# Nanobody mutations against a DUF7226 domain-containing protein

Target, a DUF7226 domain-containing protein from Nostocales: MFFCLFPLFQQTLNTKEINFKLSDESTDFLKKRHKIKILYFIRKILQCQVFYKTFESTLSNGEIPDKNEIIKIILSCNSKLNHKTADRRSSTVRRWIAWILSMISDE

Starting nanobody (numbered sequentially along the chain): QVQLQESGGGLVQAGGSLRLSCAASRSISSVGIINWYRQPPGMQRELVATIRGRDNIDYADSVKGRFTISRDRARNTVYLQMNSLKPEDTGVYYCNARAFDSRTGGYVEYWGQGTQVTVSS

Backbone model:
Amino acid sequence: MFFCLFPLFQQTLNTKEINFKLSDESTDFLKKRHKIKILYFIRKILQCQVFYKTFESTLSNGEIPDKNEIIKIILSCNSKLNHKTADRRSSTVRRWIAWILSMISDE
Amino acid sequence: QVQLQESGGGLVQAGGSLRLSCAASRSISSVGIINWYRQPPGMQRELVATIRGRDNIDYADSVKGRFTISRDRARNTVYLQMNSLKPEDTGVYYCNARAFDSRTGGYVEYWGQGTQVTVSS
Repeated sequence: MFFCLFPLFQQTLNTKEINFKLSDESTDFLKKRHKIKILYFIRKILQCQVFYKTFESTLSNGEIPDKNEIIKIILSCNSKLNHKTADRRSSTVRRWIAWILSMISDE
Repeated sequence: QVQLQESGGGLVQAGGSLRLSCAASRSISSVGIINWYRQPPGMQRELVATIRGRDNIDYADSVKGRFTISRDRARNTVYLQMNSLKPEDTGVYYCNARAFDSRTGGYVEYWGQGTQVTVSS
């Protein structure tokens, strides 16, 4: 787990629980707030250096970096991680970046 | 969903210049890649120039210093300025885009129909 995401994981859990409790209620007010919540979560994710660098590379190059490039980014942020752990985490980084792109690409 | 239309091709003397345009029917997001390819007579299509992301640019060695790719984001248009043209630059030039598609969560590729460039000696 990325330590820089610990507060975000707790906040994400609370948000999911709130949305679950309100799923049977009128959604007009909550729909107007949904976009604001998503942008807030994206901003918090990008405060983590691994995600920030990966997202910046994506914007700079026009594509999500491949696995080896994401591993390089992970190791650049924590050089003491072994390569096997960095390899495993690279999939998570890629999934989160793809999710962010899905949320913002409907400009 | 995205339609690409090339223009600006034609007949030109060696040493001359042409400017190709590739107009997109809608905005291609900043997370995308736009390429120019060319297909010389009787040969395979080859990559000529790329502009990606926030204007990272690459050129084929055969056109470096003579061709310039640029983008006008307000007009959804990419340009290829071709200077010091040679007969070997003759071919059909194609605009190609790879853009993130939020519906599929992946990249989708688009091609234009091509524009003929003929450089006479």

All structures and binding effects described here come from computation, not measurement.

## Around the target's G62 loop

What happens when the binder takes I33H in CDR1 and N56Y in CDR2?

Result: The mutant scores below the starting design, which is kept. Originally, I33 rests against target G62 and E63, and N56 hydrogen-bonds to target S60. The mutant cannot be placed reliably, so what either new ring does there is unknown.

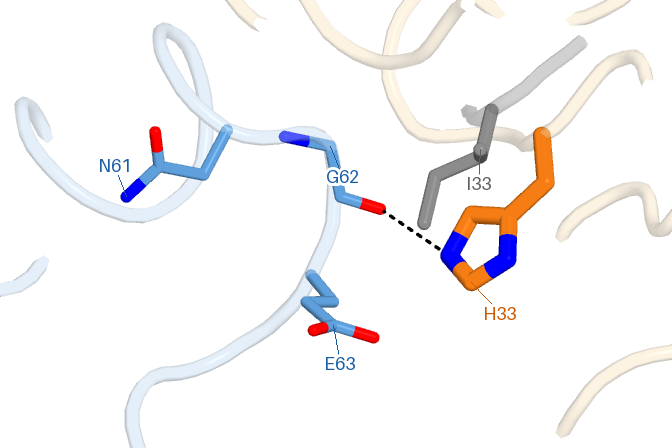
I33H near target N61, G62 and E63, with the old side chain gray, the new one orange and target residues blue. The close-ups each come from a single predicted structure, whose polar contacts are dashed; some don't hold up in repeat predictions, and the text doesn't count them.

How do G32S in CDR1 and Y107N in CDR3 fare?

Result: A large predicted gain makes this the best design so far. Binder S32 keeps glycine's backbone hydrogen bond to target G62. Y107 bonds to the G62 backbone and lies against target E63, whereas the smaller N107 has no stable partner. Binder N56 also loses its bond to the backbone of target S60. These contacts do not explain the gain.

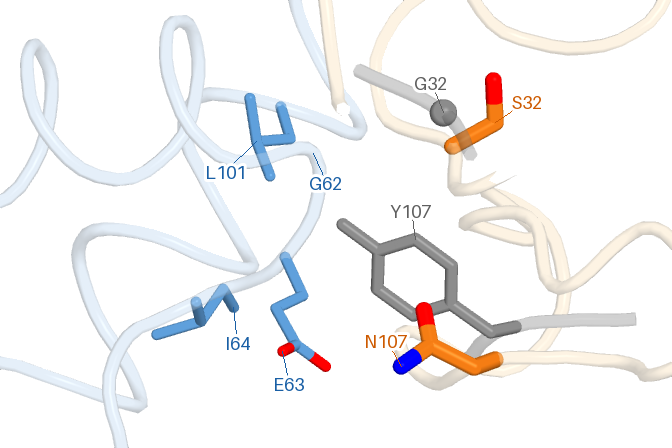
Y107N and G32S with target G62, E63, I64 and L101.

With that pair carried forward, what do N56G and F100M do?

Result: The mutant ranks far worse. Binder N56 at this stage hydrogen-bonds to target N61, while glycine, lacking a side chain, only grazes target S60. In CDR3, M100 keeps phenylalanine's contact with target L101 and adds I64, but binder V31 comes off L101. Losing the amide, the aromatic ring or both could be responsible.

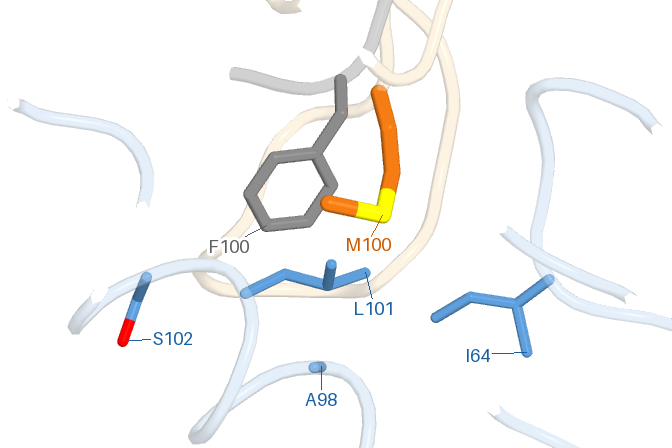
F100M among target I64, A98, L101 and S102.

What if N107Y restores the tyrosine, together with I28L in CDR1?

Result: The ranking is about level, and neither mutation is kept. Two positions without stable contacts now reach the target: L28 brushes D106, and Y107 lies against T58, G62, E63 and I64. The binder shifts, so its S30 and V31 find new partners while S32 loses its bond to target G62 and I33 leaves E63. The exchanges may roughly cancel.

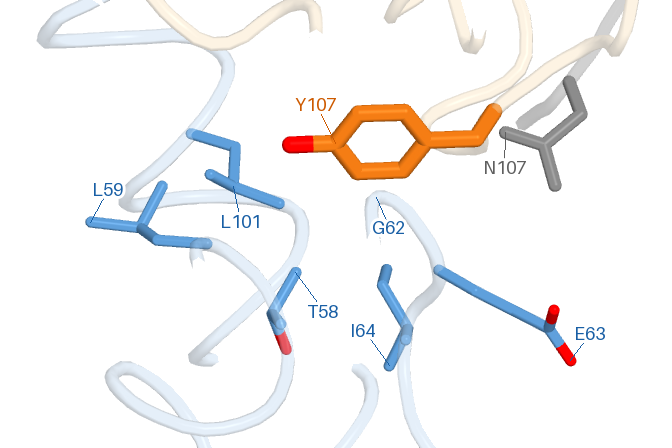
N107Y with target T58, L59, G62, E63, I64 and L101.

## Charged residues in and around the interface

What comes of adding two charges to the binder, S30R and G106D?

Result: Little change is predicted, and the best design so far stands. Position 30 makes no lasting contact as serine or arginine. Binder D106, unlike the glycine, comes just within reach of target R94, but forms no salt bridge.

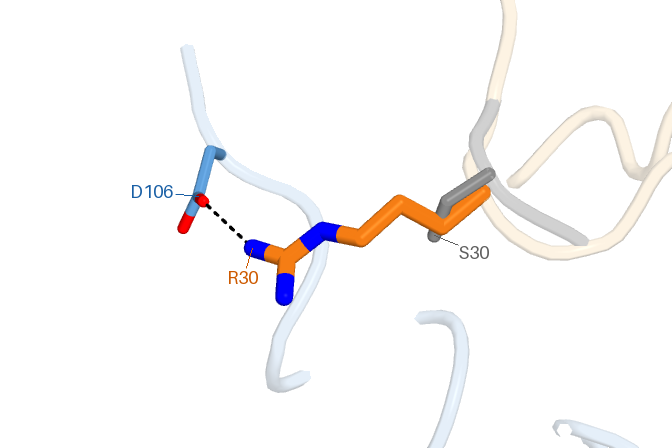
S30R with the target's D106.

How does CDR2 respond to R52Y and N56D?

Result: This mutant scores far below the best design so far. Binder R52 lies against target N61 and forms a salt bridge with E63, while N56 hydrogen-bonds to N61. No dependable pose emerges for the mutant. Removing a positive charge and adding a negative one plausibly suits this acidic loop poorly.

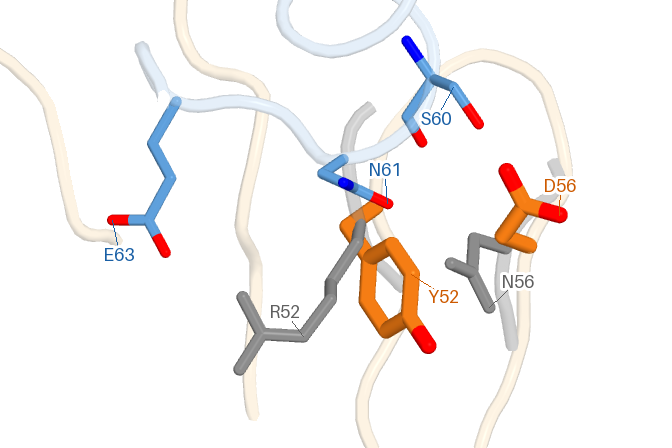
R52Y and N56D overlaid on the earlier design's pose, with target S60, N61 and E63.

What if S30R and G106D return alongside I33V and G105R?

Result: The mutant ranks better, and all four mutations carry forward. R30 still has no stable partner, and the shorter V33 keeps target E63 but leaves G62. Where G105 only skims target A98 and S102, arginine's long side chain rests on W99. Binder D106 now forms a salt bridge with target R94. CDR2 gains contacts too: R52 and N56 bond to the backbones of target N61 and S60, respectively, and R54 meets L59. Since S30R and G106D alone change little, the gain probably needs I33V, G105R or both.

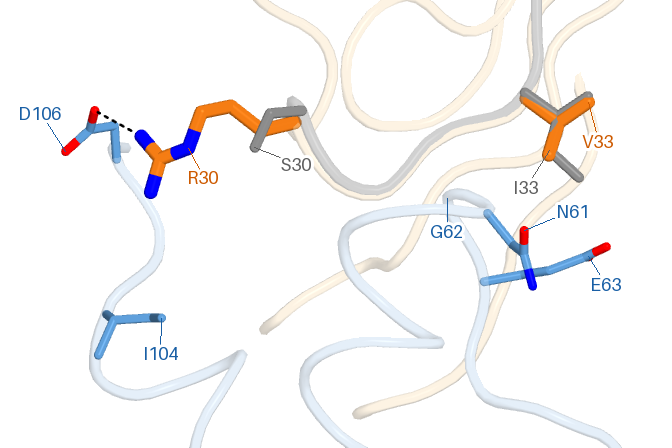
I33V and S30R with target N61, G62, E63, I104 and D106.

## The target's L101 helix and the neighbouring loop

What is the effect of S32A, R54F, F100D and S102T together?

Result: The combination is expected to hurt greatly. Beforehand, binder S32 bonds to target G62, R54 pairs with E56 and holds L59, and F100 covers A98, L101 and S102. The binder's own S102 hydrogen-bonds to target S105. The mutant's placement is uncertain, but phenylalanine cannot form a salt bridge and aspartate is costly to bury, so both are plausible causes.

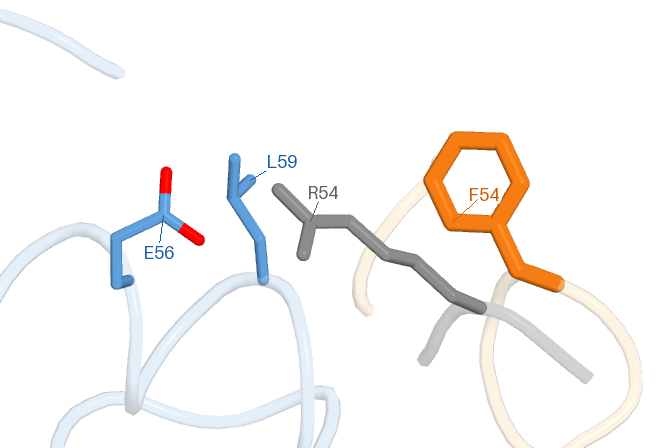
R54F superimposed on the earlier design's pose, beside target E56 and L59.

How do F100W and N107D fare in CDR3?

Result: They give a predicted loss. The larger W100 keeps target A98 and L101 but trades S102 for I64. N107 is in slight contact with target E63, and aspartate puts a second negative charge beside that glutamate. Binder R52 also loses its bond to the target N61 backbone. Repulsion is a likely contributor, though it cannot be separated from the ring change.

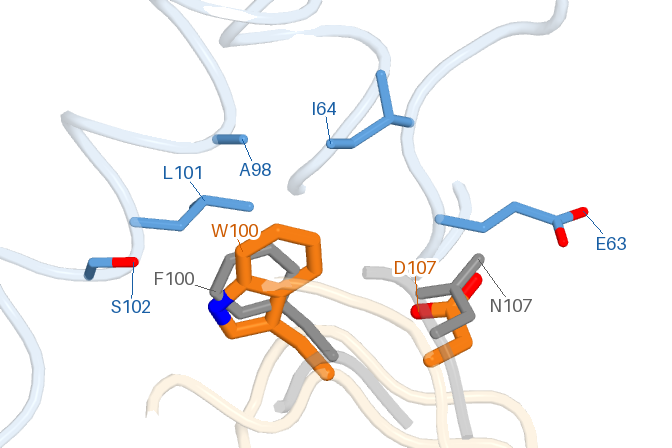
F100W and N107D with target E63, I64, A98, L101 and S102.

What follows from S32N, R54L, R105Y and E109D?

Result: The mutant ranks far worse. N32 keeps the backbone bond to target G62, and position 109 stays out of contact. Y105 extends arginine's contact with target W99 to A98 and S102, hydrogen-bonding to the latter. L54 lies against target L59 and S60 and bonds to their backbones, but cannot pair with E56. That missing salt bridge, and a lost bond from binder S102 to target S105, may outweigh the added packing.

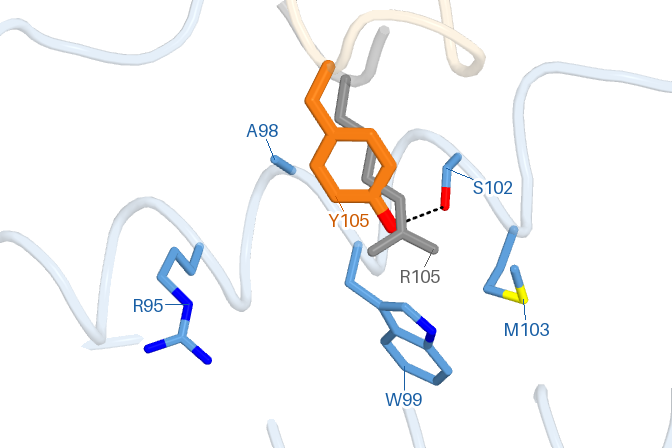
R105Y with target R95, A98, W99, S102 and M103.

What about S32K with S102I?

Result: A large loss is predicted. K32 preserves the bond to target G62, which uses only backbone atoms. Binder I102 sits against target S105 but lacks serine's hydroxyl for hydrogen bonding. Binder R52 also loses its salt bridge with target E63 and its bond to N61, so part of the cost may be indirect.

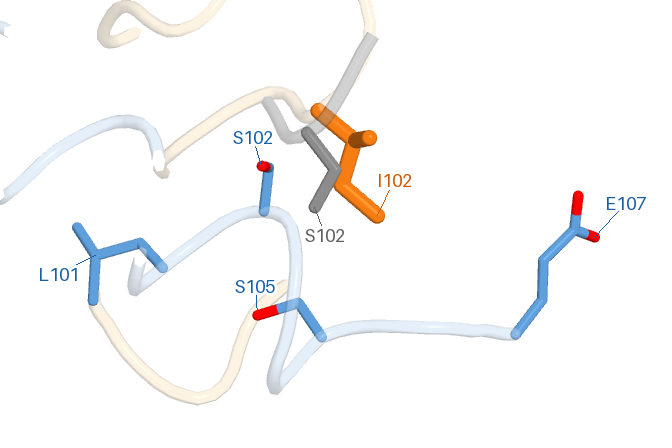
S102I with target L101, S102, S105 and E107.

## The target's L59 to E63 stretch and the surrounding CDRs

What do G53A and N56S do in CDR2?

Result: Together they score far below the best design so far. Position 53 touches the target only lightly as glycine or alanine. N56 hydrogen-bonds to target S60, including its backbone, whereas the shorter serine makes no lasting contact. Binder R52 again loses its bond to N61 and its bridge to E63, suggesting that CDR2 depends on precise geometry.

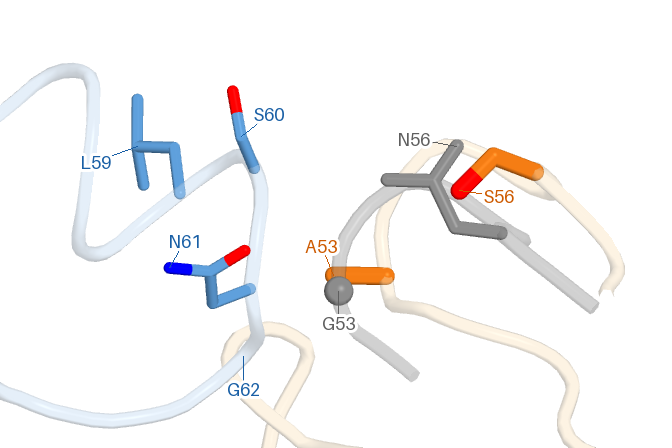
G53A and N56S beside target L59, S60, N61 and G62.

How does the binder fare with R30D, R52I, G53E and F100D?

Result: It ranks far worse. R30 has no stable contact to lose and G53 only light ones, but R52 holds target N61 and E63, and F100 covers the helix around L101. The mutant has no trustworthy pose. Three new acids and two fewer arginines may be a poor match for a site bearing E56 and E63.

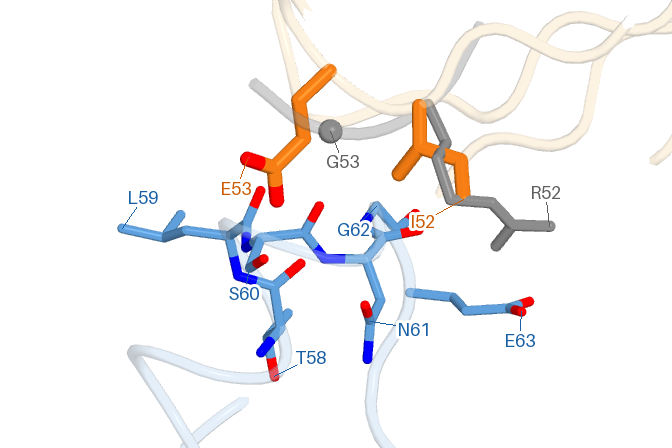
R52I and G53E overlaid on the earlier design's pose, with target T58 through E63.

What if G53E is paired only with R52T?

Result: The predicted loss is large. T52 merely brushes target L59 and S60, giving up arginine's hold on N61 and E63, and E53 finds no steady partner where glycine skims the surface. CDR1 contacts rearrange, breaking the bond from S32 to target G62. The lost charge pairing or a side chain at position 53 could be displacing the binder.

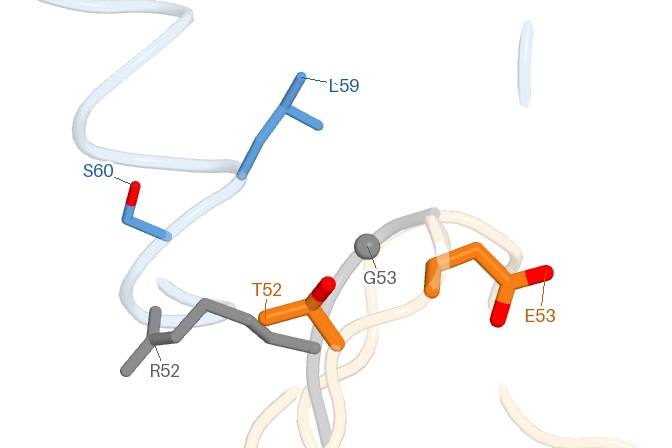
R52T and G53E near target L59 and S60, with the earlier binder overlaid on the new pose.

What happens with A99V and T104V in CDR3?

Result: The mutant scores above the best design so far and replaces it. Neither position has a stable target contact before or after. Elsewhere, binder V33 gains target G62, R105 reaches A98, and N107 hydrogen-bonds to the G62 backbone. The valines may act by shaping CDR3, though neither can be credited alone.

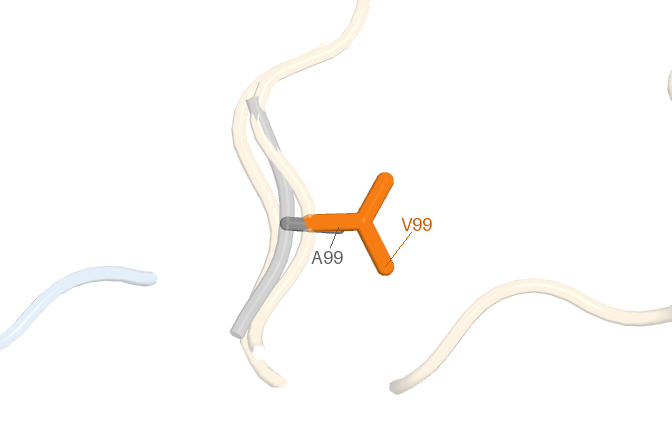
A99V, with no target residue near enough to draw.

What do V31K, V33I, G53R and R54K do to this design?

Result: They are expected to hurt substantially. K31 loses valine's contact with target L101, and I33 trades G62 for N61. R53 gains backbone bonds to target S60 and N61, but K54, though still positive, lacks arginine's salt bridge to E56. Binder R98 and F100 add contacts, while S32 and N56 lose their hydrogen bonds. The new contacts apparently fail to make up for the old.

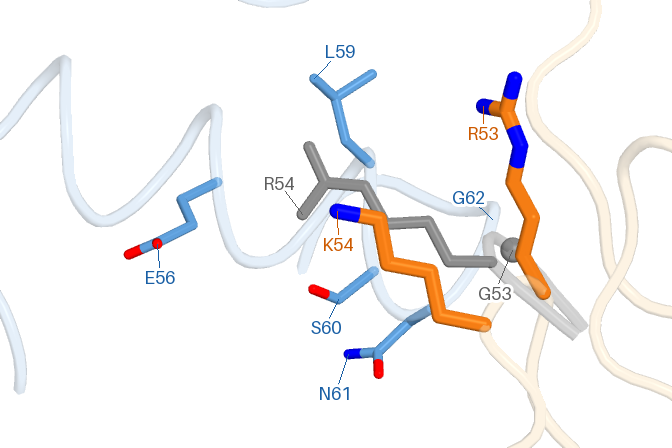
G53R and R54K with target E56, L59, S60, N61 and G62.

## The whole interface

The best design overall carries S30R, G32S, I33V, A99V, T104V, G105R, G106D and Y107N. It ranks far better than the start, and its interface is predicted with confidence.

Final sequence: QVQLQESGGGLVQAGGSLRLSCAASRSISRVSVINWYRQPPGMQRELVATIRGRDNIDYADSVKGRFTISRDRARNTVYLQMNSLKPEDTGVYYCNARVFDSRVRDNVEYWGQGTQVTVSS

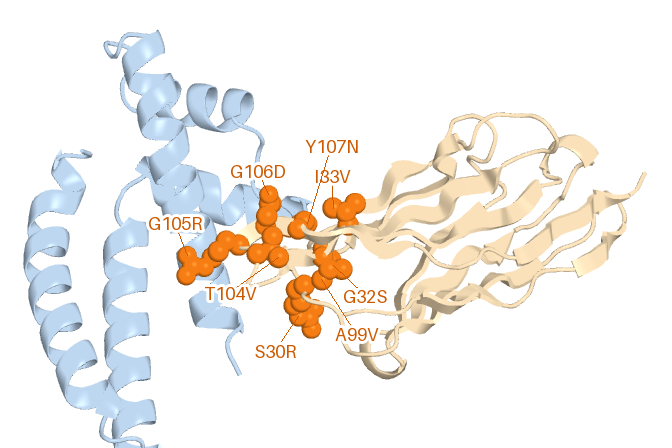
The final complex, with the target pale blue, the binder pale orange and side chains that differ from the start as orange spheres.

Along the target's E56 to E63 stretch, the predictions favor positive charges and backbone hydrogen bonds. Binder R52 and R98 pair with target E63, and R54 with E56. Beside a compact G53, the N56 amide bonds to target S60. Binder S32 and N107 bond to the target G62 backbone, with the small nonpolar V31 and V33 packed alongside.

On the target's R94 to S105 helix, they favor the binder's aromatic F100 over L101, a small hydroxyl at binder position 102 for S105, the long R105 against W99, and the acidic D106 opposite R94. Valines at binder positions 99 and 104 may help indirectly.

The predictions argue against acids near target E63 and against replacing binder R52, G53, R54, N56, F100 or S102. Every mutant altering one of these ranks worse, although each carries several mutations, so the individual costs remain inferred.